Editing an antibody Fv against a DUF5615 domain-containing protein

The target, a DUF5615 domain-containing protein from Cyanobacteriota: MSVKLYMDEHIHRAITSGLRLRGIDVLTVQEDGYKGYPDPIILDRATELRRLLFSQDQDFLIESNRRQAQNIKFAGVIFARQSIVSIGQCIHDLEIIAKLGNYEEFINQV

The starting antibody Fv: VH: QVQLVQSGAEVKKPGASVKVSCKAFGYTFTDYFLHWVRQAPGQGLEWVGWILPAIGMTNYAQKFQGRVTMTRDTSISTAYMELSRLRSDDTAVYYCARRSRTNLGLDIWGQGTMVTVSS VL: DIQMTQSPSSVSASVGDRVTIACRASESIGDLLNWYQQRPGKAPQLLIYAASNLQSGVPSRFSGSGSGTDFTLTINSLQPEDFATYYCQQASDSPRTFGGGTKLEIK

A model of the two together, with the target as the first chain:
Amino acid sequence: MSVKLYMDEHIHRAITSGLRLRGIDVLTVQEDGYKGYPDPIILDRATELRRLLFSQDQDFLIESNRRQAQNIKFAGVIFARQSIVSIGQCIHDLEIIAKLGNYEEFINQV
Amino acid sequence: QVQLVQSGAEVKKPGASVKVSCKAFGYTFTDYFLHWVRQAPGQGLEWVGWILPAIGMTNYAQKFQGRVTMTRDTSISTAYMELSRLRSDDTAVYYCARRSRTNLGLDIWGQGTMVTVSS
Amino acid sequence: DIQMTQSPSSVSASVGDRVTIACRASESIGDLLNWYQQRPGKAPQLLIYAASNLQSGVPSRFSGSGSGTDFTLTINSLQPEDFATYYCQQASDSPRTFGGGTKLEIK
Repeated sequence: MSVKLYMDEHIHRAITSGLRLRGIDVLTVQEDGYKGYPDPIILDRATELRRLLFSQDQDFLIESNRRQAQNIKFAGVIFARQSIVSIGQCIHDLEIIAKLGNYEEFINQV
Repeated sequence: QVQLVQSGAEVKKPGASVKVSCKAFGYTFTDYFLHWVRQAPGQGLEWVGWILPAIGMTNYAQKFQGRVTMTRDTSISTAYMELSRLRSDDTAVYYCARRSRTNLGLDIWGQGTMVTVSS
Repeated sequence: DIQMTQSPSSVSASVGDRVTIACRASESIGDLLNWYQQRPGKAPQLLIYAASNLQSGVPSRFSGSGSGTDFTLTINSLQPEDFATYYCQQASDSPRTFGGGTKLEIK
């Protein structure tokens, strides 16, 4: 079974479009109507939707680590530094994660 | 035949590191998650973590964070688990196991690698 | 972490007997429970996935049931090769956790 993705509002649209062309189920924060919401709310929304959150914002690493320390369940977070990981590499890696993985592999992880 | 073949037994001193290998045969190594599970003598099973060989992504049980490193070499279909700063309670058989493509079960297991940590 | 409690810790039985092993999760895991068999000196082998689905090659005398927090493994008409230790494992959450095992011995 595959896993669905939730894209942080700052993710380049080329990543989202590239994944959709490859048949991956992707929803953006903007399309969901949550643009501008605080990181904890965005992660709660990803958890409600059972989608992996993709972000290049280190603030999601901080929030994820906080929830791990407090034993709060949350959807998995995939983090990639924009300055290190190219758009093409993000698309490649996320396609593999989405096609091979399951939501339960990534619960409570970053 | 589909199988996972692990490296041989290791004897280590406290404070040392060990690196266990797991070679895949008979299937496409990069298409499957690979898990590591250990079993202390006479004890039950304990999950260590997983690796996704296609991209090198890993996830570790919190208990092992900072001491375990899982890697792979896709050119030889081999995964590795390295455990550092060993102590006597790390003495166990370490298994690699493949996650099924269609369910969350571990459907193929290596034969296990005994790691003994003693003074 | 989700704690998995197996009972009994051991059971003695004869060839031909019916044996039931229980597994309880500390919180709901839906049907995301796996059963493994481990013969002495061997690696575990997957028997049951998703609470009730038989893994390919596993004899039909094995069956699993349950959902939520309470699960059972049943072995009908025990065979000599079934004397082993059985582990449940939840796959609902990270970390994956195993039950303490149930050792099935010859009476």

Heavy and light chain residues carry the prefixes H: and L:, and target residues carry none. Numbering is sequential along each chain.

At the starting site, H:F33, H:W50, H:A54, H:I55 and H:M57 cover a largely hydrophobic patch that includes the helical residues I96, I97, L100 and F106. Beside it, H:R99 forms a salt bridge with E105, while the light chain reaches K73, E104, N108 and Q109. All structures and binding effects here are a prediction model's estimates, presumably sensible but never measured.

Round 1 combines H:R101S, H:T102S and L:S94G, and predicted affinity increases. H:S101 makes a backbone-to-backbone hydrogen bond with M1, which the arginine only grazed. L:G94 trades the serine's hydrogen bond to Q109 for backbone bonds with E104 and I107, while L:D93 loses its salt bridge to K73. The backbone pairing may explain the gain, but no single edit can be credited. All three enter the running best.

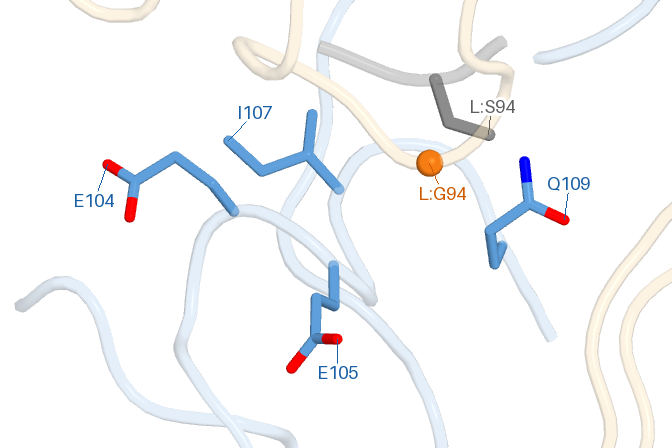
L:S94G with E104, E105, I107 and Q109, showing the old side chain in gray, the new in orange and target residues in blue. Only one of the repeated predictions is pictured each time, with dashes for its possible hydrogen bonds; a bond that most other predictions lack is treated as absent in the text.

Round 2 tries H:F33L, H:L52D and H:S102H, and predicted binding is greatly reduced. The variant cannot be placed reliably on the target, so its contacts are unknown. Removing the ring that lies against L100 and F106 could be costly, as could putting a charge near I96 and I97.

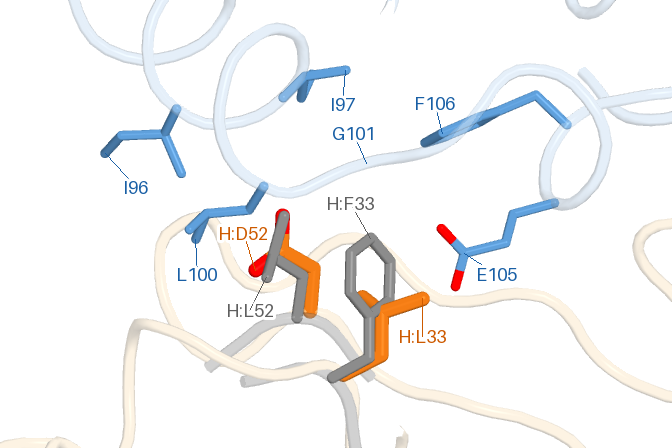
H:F33L and H:L52D overlaid on the earlier pose, with I96, I97, L100 and F106.

In round 3, H:R99W, L:D93H and L:G94N are together computed to be highly unfavorable. No dependable pose emerges. Tryptophan cannot reproduce the arginine's salt bridge with E105, although the light chain edits near I107 may also contribute.

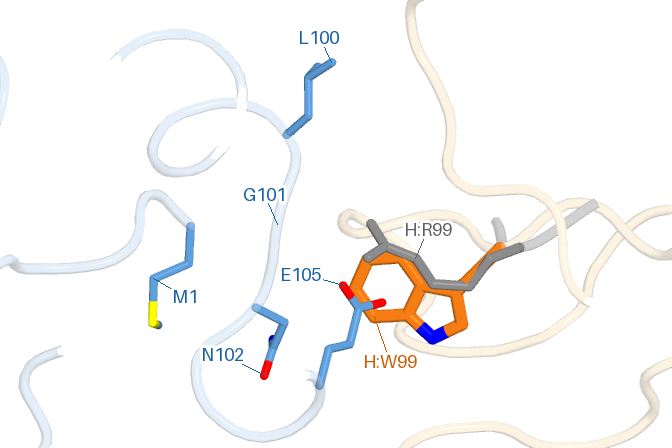
H:R99W with M1, L100, N102 and E105.

With H:R99Y alone, the round 4 variant is predicted to bind much more weakly. Tyrosine still rests against E105 and finds a hydrogen bond to N102, but the salt bridge and the bond to the L100 backbone are gone. New hydrogen bonds elsewhere do not compensate, which suggests that this spot needs a positively charged donor.

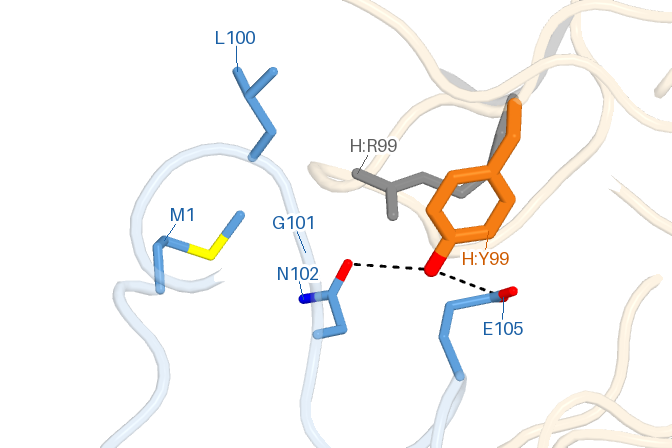
H:R99Y beside L100, G101, N102 and E105.

Round 5 adds a hydroxyl through H:F33Y, and predicted affinity decreases sharply. The ring keeps L100 and G101 but loses E105 and F106. A plausible reading is that the site has no room or polar partner for the hydroxyl, so the ring shifts.

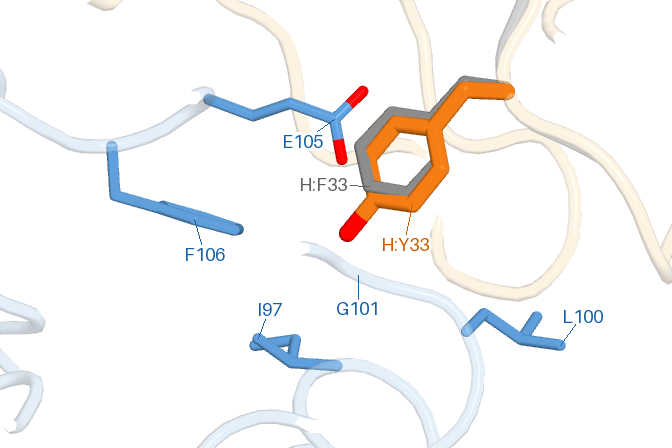
H:F33Y among I97, L100, G101, E105 and F106.

The round 6 edit, H:M57R, is computed to be favorable. Methionine lies against I97 and F106; arginine gives up I97, keeps F106 and hydrogen bonds to the V77 backbone. Its long hydrocarbon stem and polar tip seem suited to the edge of a hydrophobic patch. The edit joins the running best.

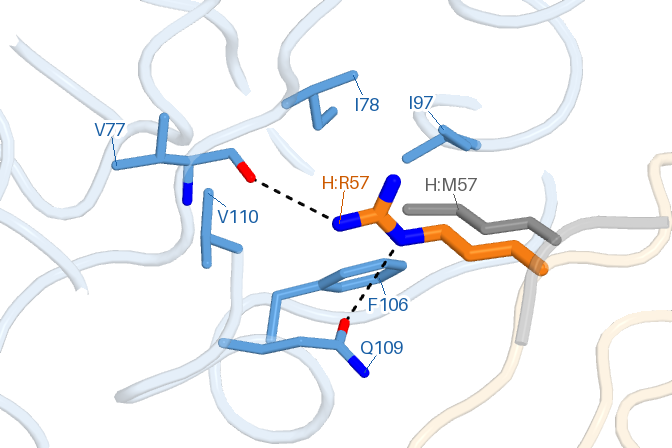
H:M57R with V77, I97, F106 and Q109.

Round 7 makes L:I29G, and predicted binding is essentially unchanged. The isoleucine has no lasting target contact, and glycine only brushes K73. The bond from H:R57 to V77 disappears without evident cost, a caution against crediting round 6 to that bond alone. The running best keeps isoleucine.

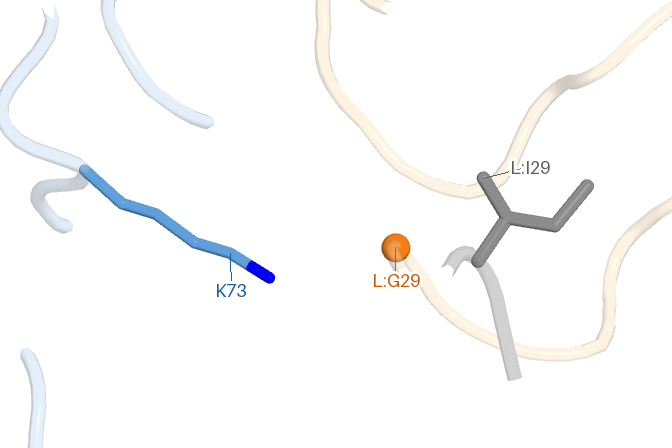
L:I29G near K73, with the old binder overlaid on the new pose.

After L:P95Q in round 8, the design is predicted to bind more tightly. Neither residue makes a steady contact with the target, so the contacts do not explain the gain. Replacing proline may let the light chain's third binding loop settle differently. The edit is carried forward.

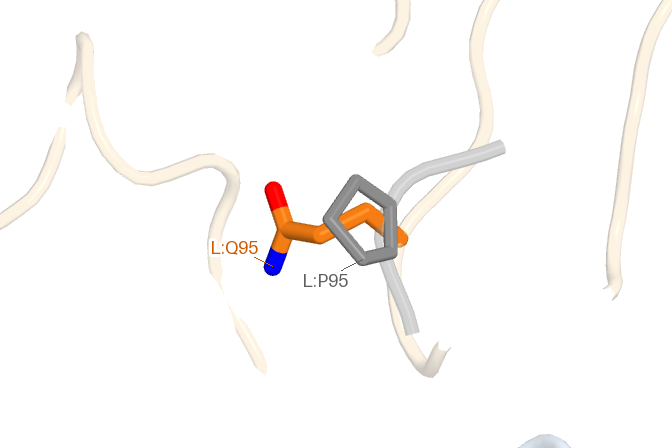
L:P95Q, with no target residue close enough to draw.

Round 9 restores serine with L:G94S, leaving predicted affinity about level. Serine keeps the backbone bond with E104, touches F106 and bonds to the I107 backbone. More contacts therefore need not mean a better design, and glycine appears dispensable in this background. The running best retains L:G94.

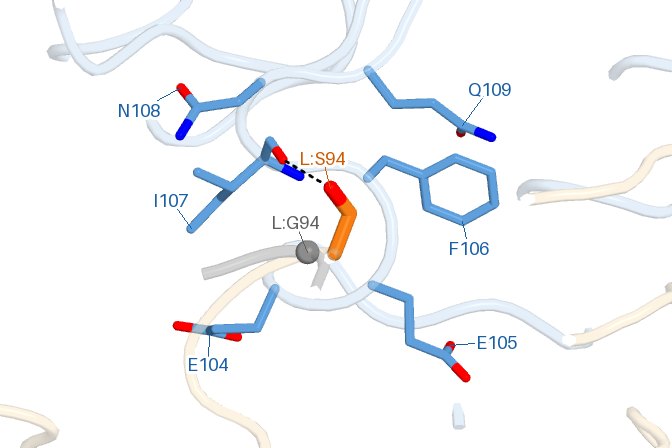
L:G94S alongside E104, F106, I107 and Q109.

Round 10 brings H:I55K, H:R99M and L:L32H, and predicted binding is severely reduced. The pose is too uncertain to read. Previously, H:I55 lay against D93, I96 and I97, and L:L32 against E104. Losing the H:R99 charge is a likely contributor, given round 4, but the three effects cannot be separated.

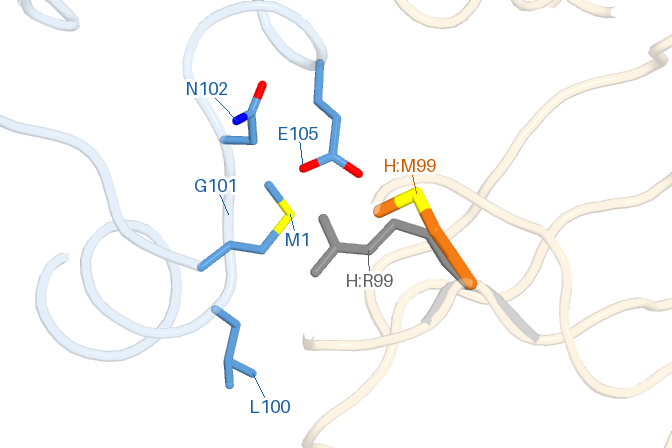
H:R99M overlaid on the earlier pose, with M1, L100 and E105.

In round 11, H:W50G is computed to be unfavorable. The tryptophan sits against F106, whereas glycine has no side chain to reach it. A new bond from the L:G94 backbone to Q109 apparently cannot make up for the missing aromatic packing.

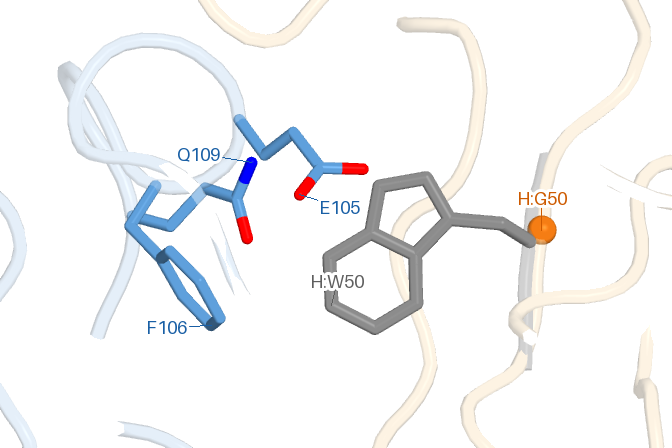
H:W50G with E105, F106 and Q109.

Round 12 introduces H:N103D, with no appreciable change in predicted binding. Both side chains merely skim M1, so the added charge probably has little to act on. The edit is not kept.

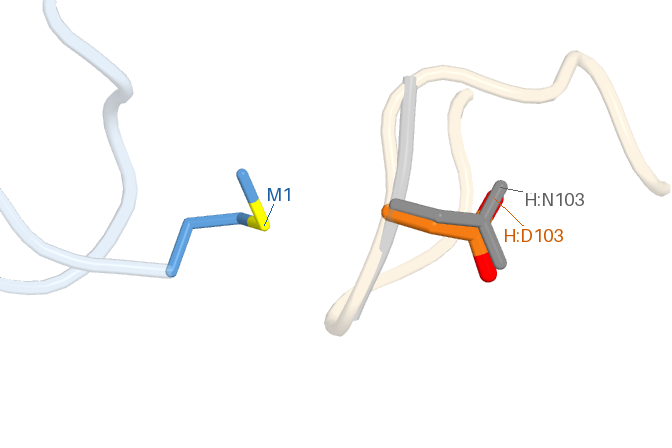
H:N103D next to M1.

Round 13 tests H:R57F, and predicted affinity decreases. Phenylalanine touches I97, as methionine did, but loses both F106 and the V77 hydrogen bond. Arginine has now outperformed two hydrophobic residues here, suggesting that reach and a polar tip matter more than contact with I97.

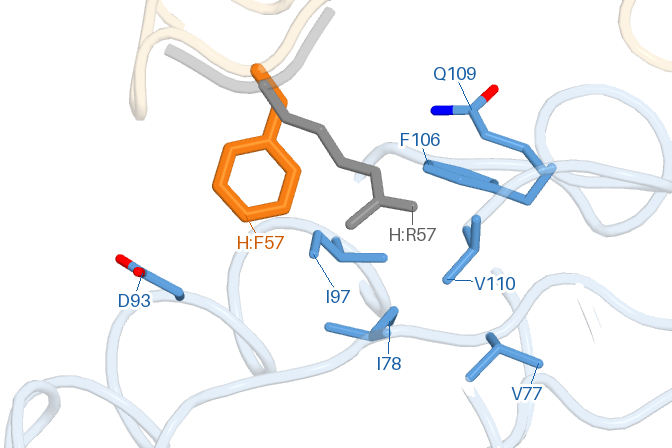
H:R57F among V77, D93, I97 and F106.

With H:T58Y in round 14, predicted binding stays much the same. Neither residue engages the target consistently. As in round 7, H:R57 loses its V77 bond without a clear penalty. Threonine stays in the running best.

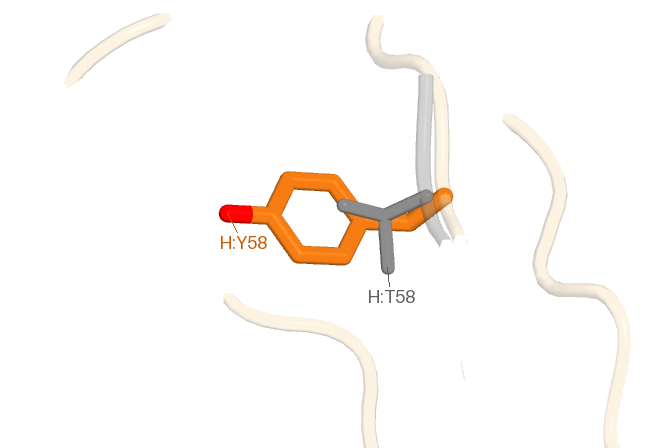
H:T58Y, with no target residue near enough to show.

Round 15 groups H:F33M, L:S92L and L:D93K, and the variant is predicted to bind far more weakly. It has no trustworthy pose. Loss of the H:F33 ring is a reasonable suspect, though the added bulk and reversed charge near E104 and I107 could also matter.

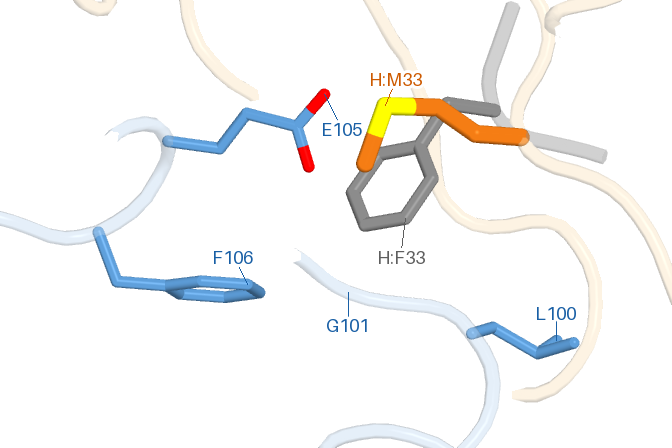
H:F33M with L100, G101, E105 and F106.

Round 16 makes L:G30S, which is computed to be roughly neutral. Neither glycine nor serine holds a contact with the target, and the edit is left out.

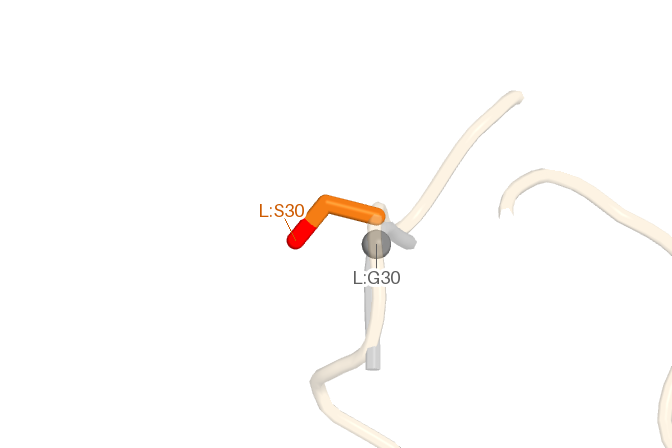
L:G30S, with no target residue within drawing range.

The overall best is the design from round 8, carrying H:M57R, H:R101S, H:T102S, L:S94G and L:P95Q. Its interface is modelled with confidence, and its predicted binding is greatly improved over the start.

The final sequence: VH: QVQLVQSGAEVKKPGASVKVSCKAFGYTFTDYFLHWVRQAPGQGLEWVGWILPAIGRTNYAQKFQGRVTMTRDTSISTAYMELSRLRSDDTAVYYCARRSSSNLGLDIWGQGTMVTVSS VL: DIQMTQSPSSVSASVGDRVTIACRASESIGDLLNWYQQRPGKAPQLLIYAASNLQSGVPSRFSGSGSGTDFTLTINSLQPEDFATYYCQQASDGQRTFGGGTKLEIK

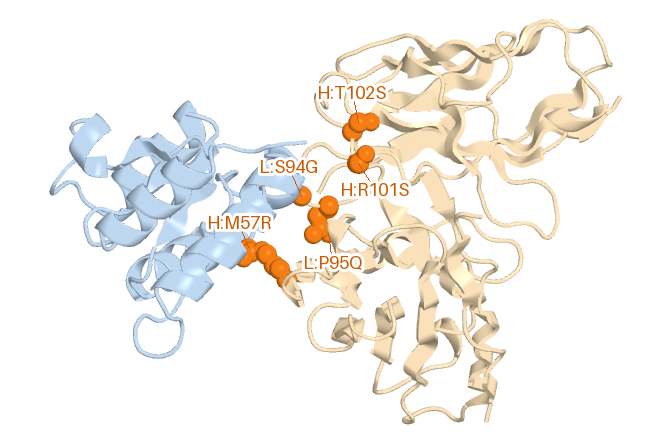
The whole final complex, with the target in pale blue, the binder in pale orange and side chains that differ from the start as orange spheres.

Against this target, the predictions favor a close hydrophobic fit bordered by polar contacts, mostly from the heavy chain. They favor phenylalanine at H:33 against L100, G101, E105 and F106, and a large aromatic at H:50 against F106. Nonpolar H:L52, H:A54 and H:I55 cover the area around I96 and I97, though none is tested alone. Arginine is preferred at H:99, where it pairs with E105 and the L100 backbone, and at H:57, where it lies along F106 and can reach V77.

Around that core, the predictions favor serines at H:101 and H:102 with glycine at L:94 as a set, which brings backbone bonds to M1 and E104. Serine serves about equally at L:94, and glutamine is preferred to proline at L:95. Edits at L:29, L:30, H:58 and H:103 make little predicted difference. The changes to avoid are altering the H:F33 ring, even by a hydroxyl, stripping away the H:W50 side chain, and exchanging either arginine for an aromatic or hydrophobic residue.